# A nanobody interface with archaeal RNA polymerase subunit K

The target is DNA-directed RNA polymerase subunit K from Candidatus Bathyarchaeota archaeon: MALKKRISDNHVVIGPPHLTRYEYETLVAIRAIQIAYGAPAFLSKDELKMIDSSNPIQIAKMEISKKKVPLTICRYLPTGEYQLIPLAWLEVLDE

The starting binder is a 125-residue nanobody: QVQLVESGGGSVQAGGSLRLSCAASGNISRIYRMGWFRQGPGKEREGVASIILNIGLTYYTDSVKGRFTISQDNAKNTIYLQMNSLKPEDTAMYFCAGFEEADPDDPSSDNDGYWGRGTQVTVSS

Co-folded model of the target and the binder:
């Protein structure tokens, strides 16, 4: 009778209201790899003029600060309940 | 809608200092990054310095590192650019810009940013 159940609330229920260090580093790593392999950055021309745009890690960090990445956060409880959390709901903290 | 107002420009001799201010007003809650661009005569507009507002992370273009400092006063919704050791090549119109976080309700929203009218900085040799 154990069922996976998606939590459908309109606010963060599982975990803290900020992006954890582990989540942040994982997002940066995945996006930086995608950008290095030719994926387009989700930053405007003017936004790109304010970073080292030859560095995929810096591009990824800026995308995350803008909260525009093609990735969604998934958090689980030990019971198997989970929540899909858009980045827009989370504070992004400096490391 | 966001309004950005620059101040603090002017004329100064090489080696001098100026401090630019940019006050933001309106619906600023989604502005994640503010910064300064400059445009010299006949040149494309270039980034100078920026700050991510909620965490204070800064960026500087190479030509101004060690001479310019960007900072913020969150109570006044204002950023500053302290420009020291000014050179004639720093002569330009300086623009304040603000960029919004992505809008989850409008994934096609434009990233054109908000721009001030600019303030002239002139450095004489």
């Amino acid at each position: 009778m154990a069922l996976k159940k998606r939590i459908s609330d309109n606010h963060v229920v599982i975990g803290p209201p900020h992006l954890t260090r582990y989540e942040y580093e994982t997002l940066v790593a995945i996006r930086a790899i995608q950008i290095a392999y030719g994926a387009p950055a989700f930053l405007s021309k003017d936004e790109l003029k304010m970073i080292d745009s030859s560095n995929p890690i810096q591009i990824a960090k800026m995308e995350i600060s803008k909260k525009k990445v093609p990735l969604t956060i998934c958090r689980y409880l030990p019971t198997g309940e989970y929540q899909l959390i858009p980045l827009a709901w989370l504070e992004v903290l400096d490391e | 809608q966001v309004q950005l107002v620059e101040s603090g420009g002017g004329s100064v001799q090489a080696g001098g200092s100026l401090r630019l201010s940019c006050a933001a007003s309106g619906n600023i809650s989604r502005i994640y990054r503010m910064g300064w661009f400059r445009q010299g005569p006949g040149k494309e507009r270039e980034g100078v310095a920026s700050i991510i507002l909620n965490i204070g992370l800064t960026y500087y273009t190479d030509s101004v590192k060690g001479r310019f400092t960007i900072s913020q006063d969150n109570a006044k919704n204002t950023i500053y650019l302290q420009m020291n050791s000014l050179k004639p090549e720093d002569t330009a119109m300086y623009f304040c810009a603000g960029f919004e976080e992505a809008d989850p309700d409008d994934p096609s929203s434009d990233n054109d940013g908000y721009w001030g009218r600019g303030t002239q900085v002139t450095v004489s040799s």

The site includes a helical stretch of the target carrying D46, E47, K49 and M50, another carrying M62, S65 and K66, and loops around K67 and D94. The binder's framework meets the first stretch, CDR1 spans both, CDR2 extends from target M50 to D94, and CDR3 reaches target K67 and K68. Residues are numbered sequentially along each chain, without an antibody numbering scheme.

All structures and outcomes here are computed rather than measured, so real binding may differ. Each mutant is made from and compared with the current lead, initially the starting binder.

## CDR1 and its neighbours at the target helices

What is the predicted effect of Y32D/P104V on complex formation?

Prediction: Complex formation is strongly disfavoured. In the lead, Y32 in CDR1 hydrogen-bonds to target E47 and rests against M62, S65 and K66, while P104 in CDR3 touches target A88. The mutant has no reliable modelled pose. Aspartate removes the ring and may repel target E47, but the two mutations cannot be judged separately.

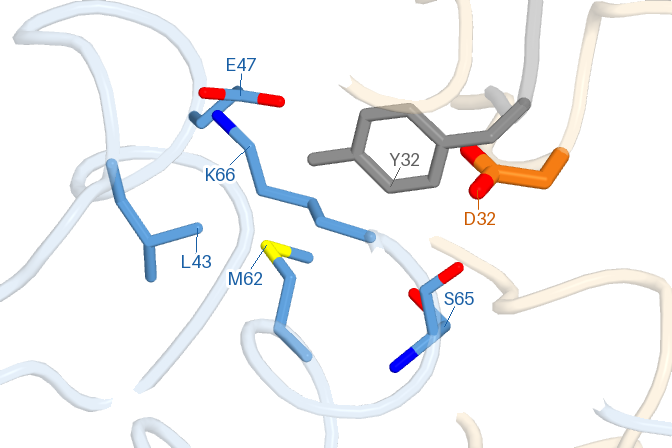
Binder Y32D near target E47, M62 and K66, with the old side chain gray, the new one orange and target residues blue. Here and below, any dashes link polar atoms that lie close in one sampled model; the text counts only contacts that most of the models share.

Is Y32I/S50Y expected to weaken or strengthen association with the target?

Prediction: It weakens it greatly, and the binder cannot be placed with confidence. Isoleucine keeps position 32 hydrophobic but cannot hydrogen-bond to target E47. In CDR2, small S50 lies against target M50, where tyrosine may be crowded. Either change could be responsible.

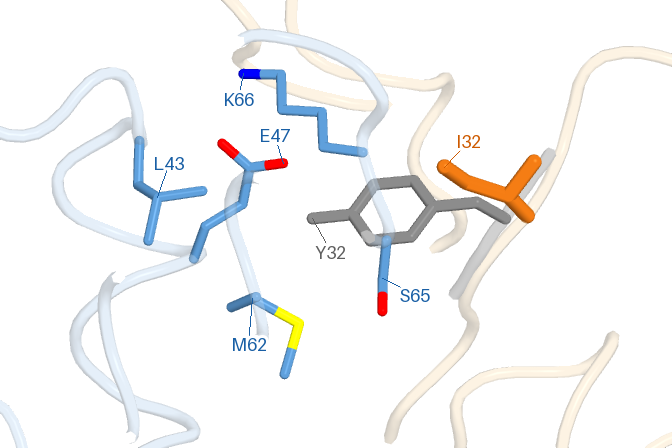
Binder Y32I, laid onto the lead's pose, near target E47, M62 and K66.

After Y32E/I52S, does predicted binding go down?

Prediction: Yes, sharply, with no dependable pose. Binder Y32 and CDR2 residue I52 both cover target M62 and S65. Exchanging them for an acid and a small polar residue plausibly strips nonpolar cover from that methionine.

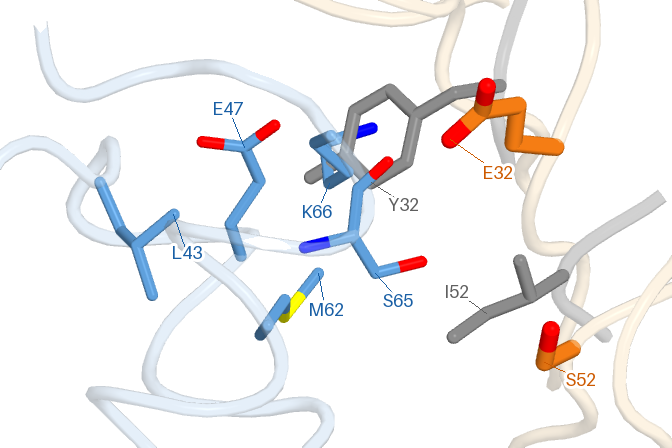
Binder Y32E/I52S near target E47, M62 and S65.

How is R33Y predicted to affect complex formation?

Prediction: It is essentially unaffected, and the lead stays. R33 in CDR1 hydrogen-bonds to the target backbone at E47 and M50 and leans on M50 and M62. Tyrosine touches all these residues and keeps the bond to M50, though the bond to E47 goes, as does binder I52's contact with target S65. A positive charge appears unnecessary here.

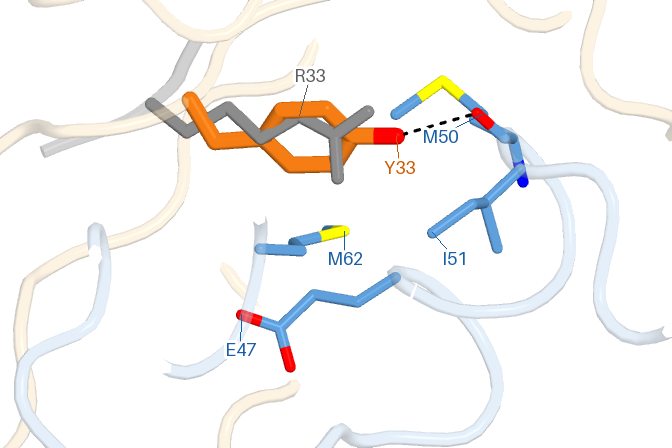
Binder R33Y beside target E47, M50 and M62.

Does Y32W weaken or strengthen the modelled association?

Prediction: It weakens it severely, leaving no trustworthy pose. Aromatic character alone is evidently insufficient. Tryptophan is larger than tyrosine and lacks its hydroxyl, so it may be unable to bond to target E47 while fitting against M62, S65 and K66.

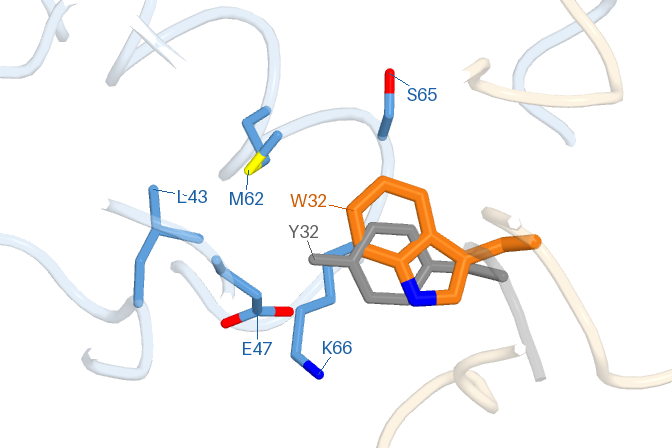
Binder Y32W near target E47, M62, S65 and K66.

## CDR2 and CDR3 near the target's C-terminal end

With L53K/I55V, is binding expected to fall?

Prediction: No, it rises, and this mutant becomes the current lead. Both mutations are in CDR2. Position 53 has no persistent target contact as leucine or lysine, and V55 touches target D94 just as isoleucine does. Lysine might complement the target's acidic tail from a distance, but the contacts do not explain the gain.

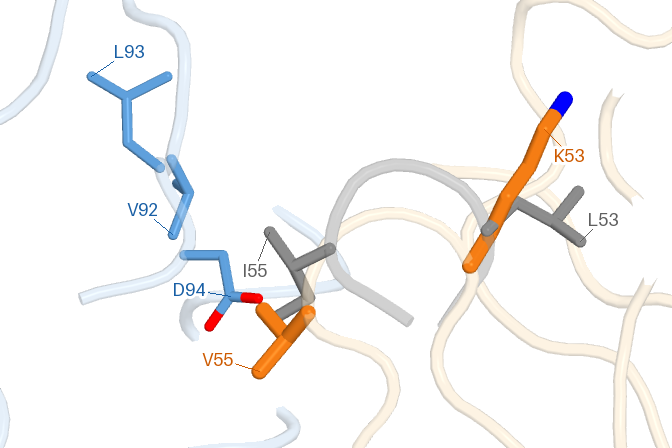
Binder L53K/I55V with target V92, L93 and D94.

What does P104Y do to predicted complex formation?

Prediction: It is heavily disfavoured. P104 in CDR3 sits against target A88, whereas the mutant has no well-defined placement. Proline restricts the backbone, so a bulky residue without that restraint may unsettle the loop in this lead.

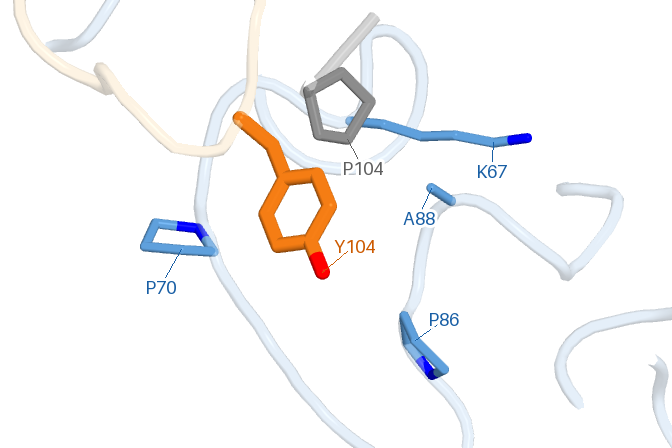
Binder P104Y near target K67, P86 and A88.

## CDR1 and CDR3 between target E47 and K67

Is Y32K expected to loosen or tighten the association?

Prediction: It loosens it greatly, and no convincing pose emerges. The lead's Y32 bonds to target E47 and lies against S65 and K66. Lysine could in principle pair with E47, but it lacks the ring's packing surface and may be repelled by target K66.

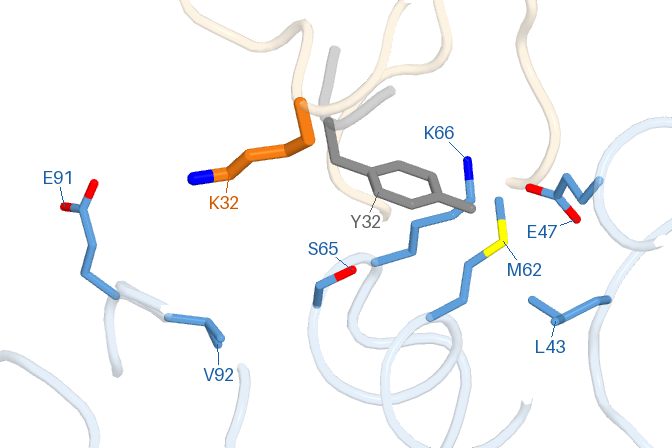
Binder Y32K near target E47, S65 and K66.

Does computed binding drop after Y32E/F99Y?

Prediction: Yes, steeply, and the binder's placement becomes uncertain. In the lead, Y32 bonds to target E47, and F99 in CDR3 rests on target D46 and E47. Glutamate brings negative charge toward this acidic patch, while tyrosine adds a hydroxyl that needs room. Losing Y32 may be enough, so the effect of F99Y alone is unknown.

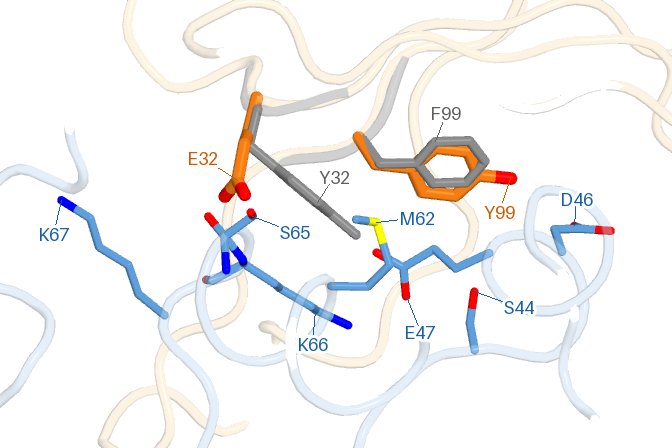
Binder Y32E/F99Y, superimposed on the lead's pose, near target D46, E47 and K66.

What outcome is predicted for complex formation with E101I?

Prediction: It is strongly disfavoured, with no reliable pose. E101 in CDR3 lies along target K67 and forms a salt bridge with it. Isoleucine cannot supply that charge pairing, on which this lead seems to depend.

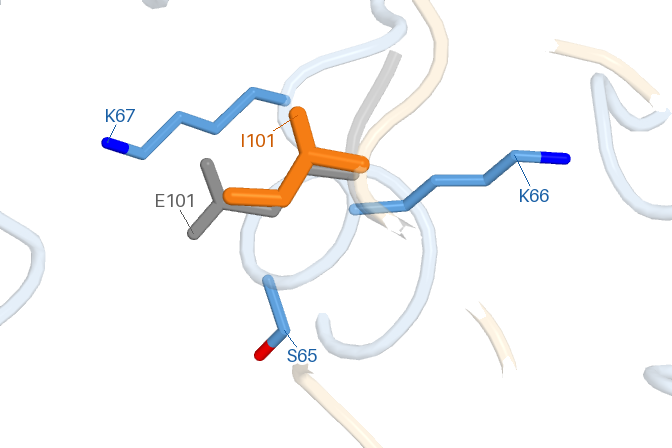
Binder E101I, laid onto the lead's pose, beside target S65, K66 and K67.

Does G35V/E101L strengthen or weaken the predicted association?

Prediction: It weakens it greatly, leaving the pose unresolved. Leucine also removes the charge that pairs with target K67. G35 in CDR1 only grazes target M50, and valine adds bulk where space may be limited. Their separate costs are unknown.

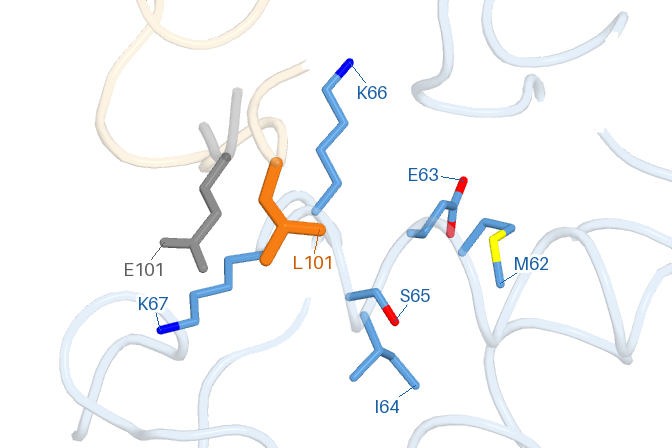
Binder E101L, superimposed on the lead's pose, near target K66 and K67.

After Y32H, does modelled binding decline?

Prediction: Yes, by a wide margin, and no credible pose remains. Histidine offers a ring and hydrogen bonding, but is shorter than tyrosine. It may fail to reach target E47 while lying against S65 and K66.

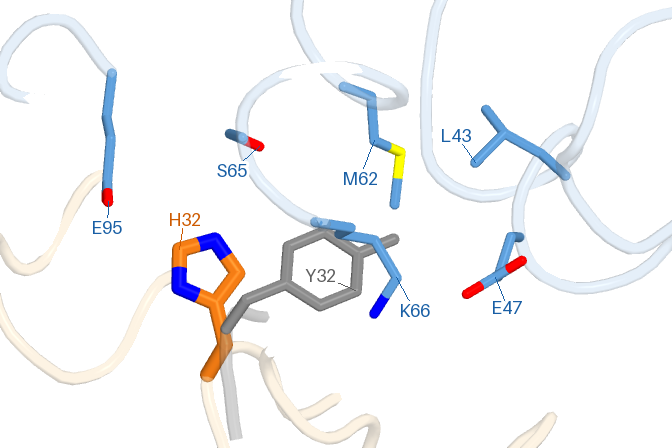
Binder Y32H near target E47, S65 and K66.

How is complex formation expected to respond to R33H/N111D?

Prediction: It is favoured, and this mutant becomes the current lead. H33 keeps the packing against target M50 and M62 but gives up arginine's hydrogen bonds to the backbone. In CDR3, N111 has no lasting contact, and D111 only brushes target S44 and K66.

CDR2 also gains contacts: N54 forms a backbone-to-backbone hydrogen bond with target E95, V55 meets target K61, and Y59 meets target D52. The binder may be settling differently, though neither mutation can take sole credit.

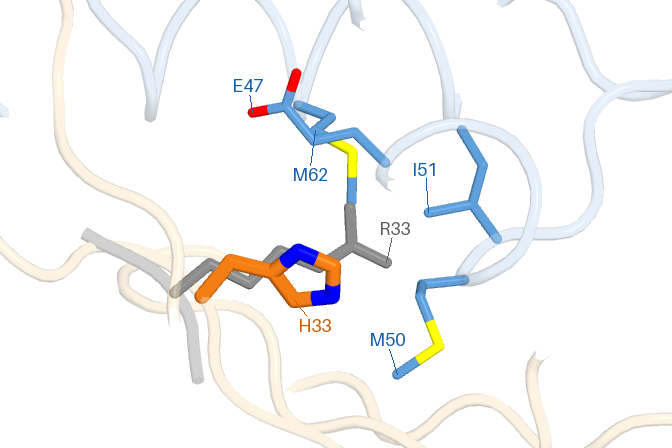
Binder R33H beside target E47, M50 and M62.

## The CDR3 and CDR2 flanks

Is E101I/P104Y predicted to weaken or strengthen association?

Prediction: It weakens it. I101 touches target K66 in place of the salt bridge to K67. Y104 keeps the contact with target A88 and hydrogen-bonds to the K67 backbone, and binder D110 gains a salt bridge with target K66. However, binder N54 and V55 lose their contacts with target E95 and K61, respectively.

The new contacts apparently do not repay the losses. Still, this pair retains a pose although each mutation alone loses it in the previous lead, suggesting that the surrounding sequence matters.

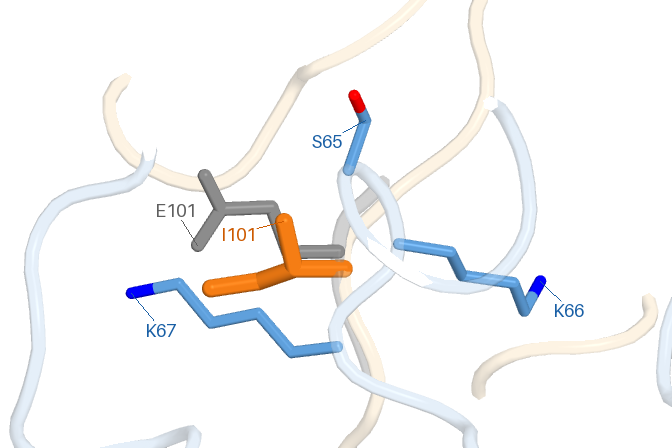
Binder E101I beside target S65, K66 and K67.

With V55Y/Y59V, does predicted binding go down?

Prediction: Yes, drastically, and the binder has no dependable placement. In the lead's CDR2, V55 touches target K61, and Y59 spreads over target M50, I51 and D52. Valine probably cannot cover that surface, and tyrosine may be too large at 55, but the effects are not separated.

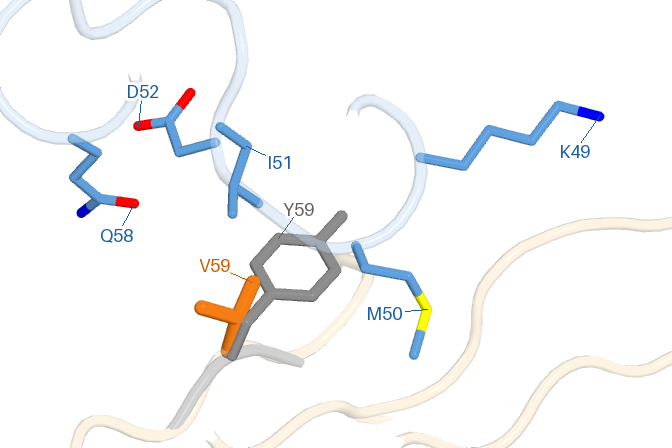
Binder Y59V, laid onto the lead's pose, near target M50, I51 and D52.

What is the expected effect of D106N on complex formation?

Prediction: It is about unchanged, so the mutation is not kept. Neither the acid nor the amide at this CDR3 position steadily contacts the target, which may explain why the charge matters little. Binder V55 loses its contact with target K61 at no evident cost.

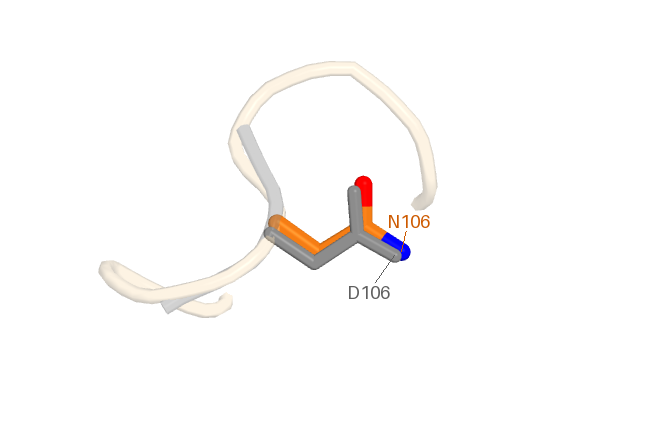
Binder D106N, with no target residue close enough to be drawn.

## The surfaces facing target M50 and K67

Does H33A weaken or strengthen the computed association?

Prediction: It strengthens it greatly, and this mutant becomes the current lead. Histidine touches target M50 and M62, whereas alanine touches only M50. Binder F99 gains contact with target M50, and binder E101 loses its salt bridge to target K67. A small side chain at 33 plausibly lets the methionine nestle closer to neighbouring binder residues, so the overall fit can improve even as one residue contacts less.

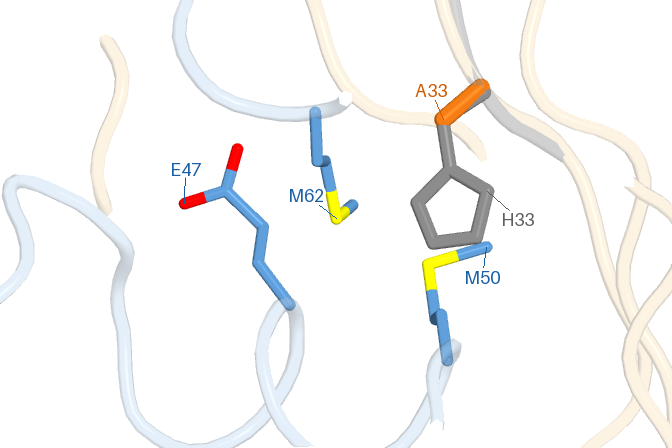
Binder H33A beside target E47, M50 and M62.

After E101L/A102G, is binding expected to decrease?

Prediction: No, it stays about level, and the lead is retained. L101 lies against target K66 as well as K67. G102 keeps alanine's backbone hydrogen bond to target K66 but loses the contact with K68. Binder I52, V55 and L57 gain contacts with target M50, S65 and K61, respectively. This lead already lacks the salt bridge at 101, which may be why replacing the glutamate is tolerated.

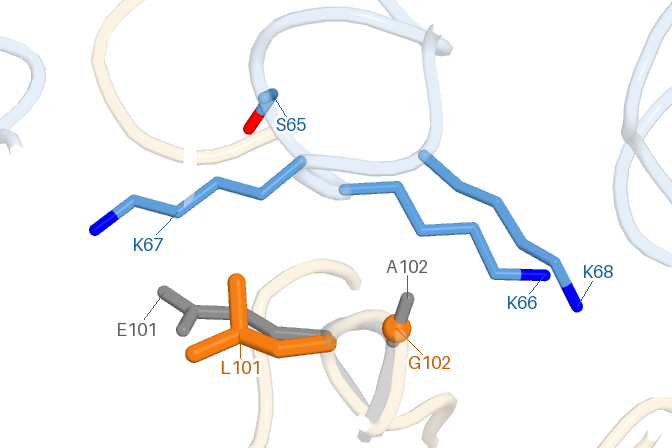
Binder E101L/A102G beside target K66, K67 and K68.

## The whole interface

The best design carries R33A/L53K/I55V/N111D, has a confidently modelled interface, and is predicted to bind far better than the starting binder: QVQLVESGGGSVQAGGSLRLSCAASGNISRIYAMGWFRQGPGKEREGVASIIKNVGLTYYTDSVKGRFTISQDNAKNTIYLQMNSLKPEDTAMYFCAGFEEADPDDPSSDDDGYWGRGTQVTVSS

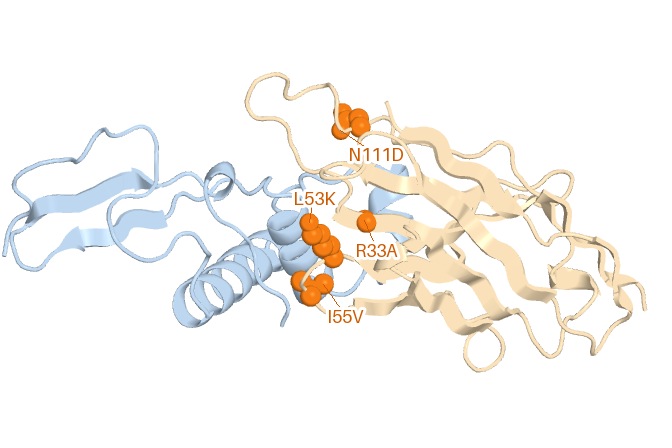
The final complex, with the target pale blue, the binder pale orange, and the side chains changed by R33A/L53K/I55V/N111D as orange spheres.

The predictions favour tyrosine at binder position 32, bonding to target E47 and covering M62, S65 and K66. Every mutant replacing it fares far worse, including the single changes to tryptophan, lysine and histidine. At position 33 they favour small alanine, with binder F37, S50, Y59 and F99 completing a largely aromatic surround for target M50. Framework R45 pairs with target D46 and W115 rests against it, although neither is tested by mutation.

On the flanks, the favoured design uses N54 to hydrogen-bond to target V92, D94 and E95, and the backbone of position 102 to bond to target K66. Binder K53 and V55 are supported only as a pair. Binder D111 is never isolated and sits near the like charge of target E47, so its own value is uncertain.

The predictions argue against losing Y32, restoring bulk at 33, or swapping the side chains at 55 and 59. They favour keeping proline at 104, and glutamate at 101 wherever it forms a salt bridge with target K67.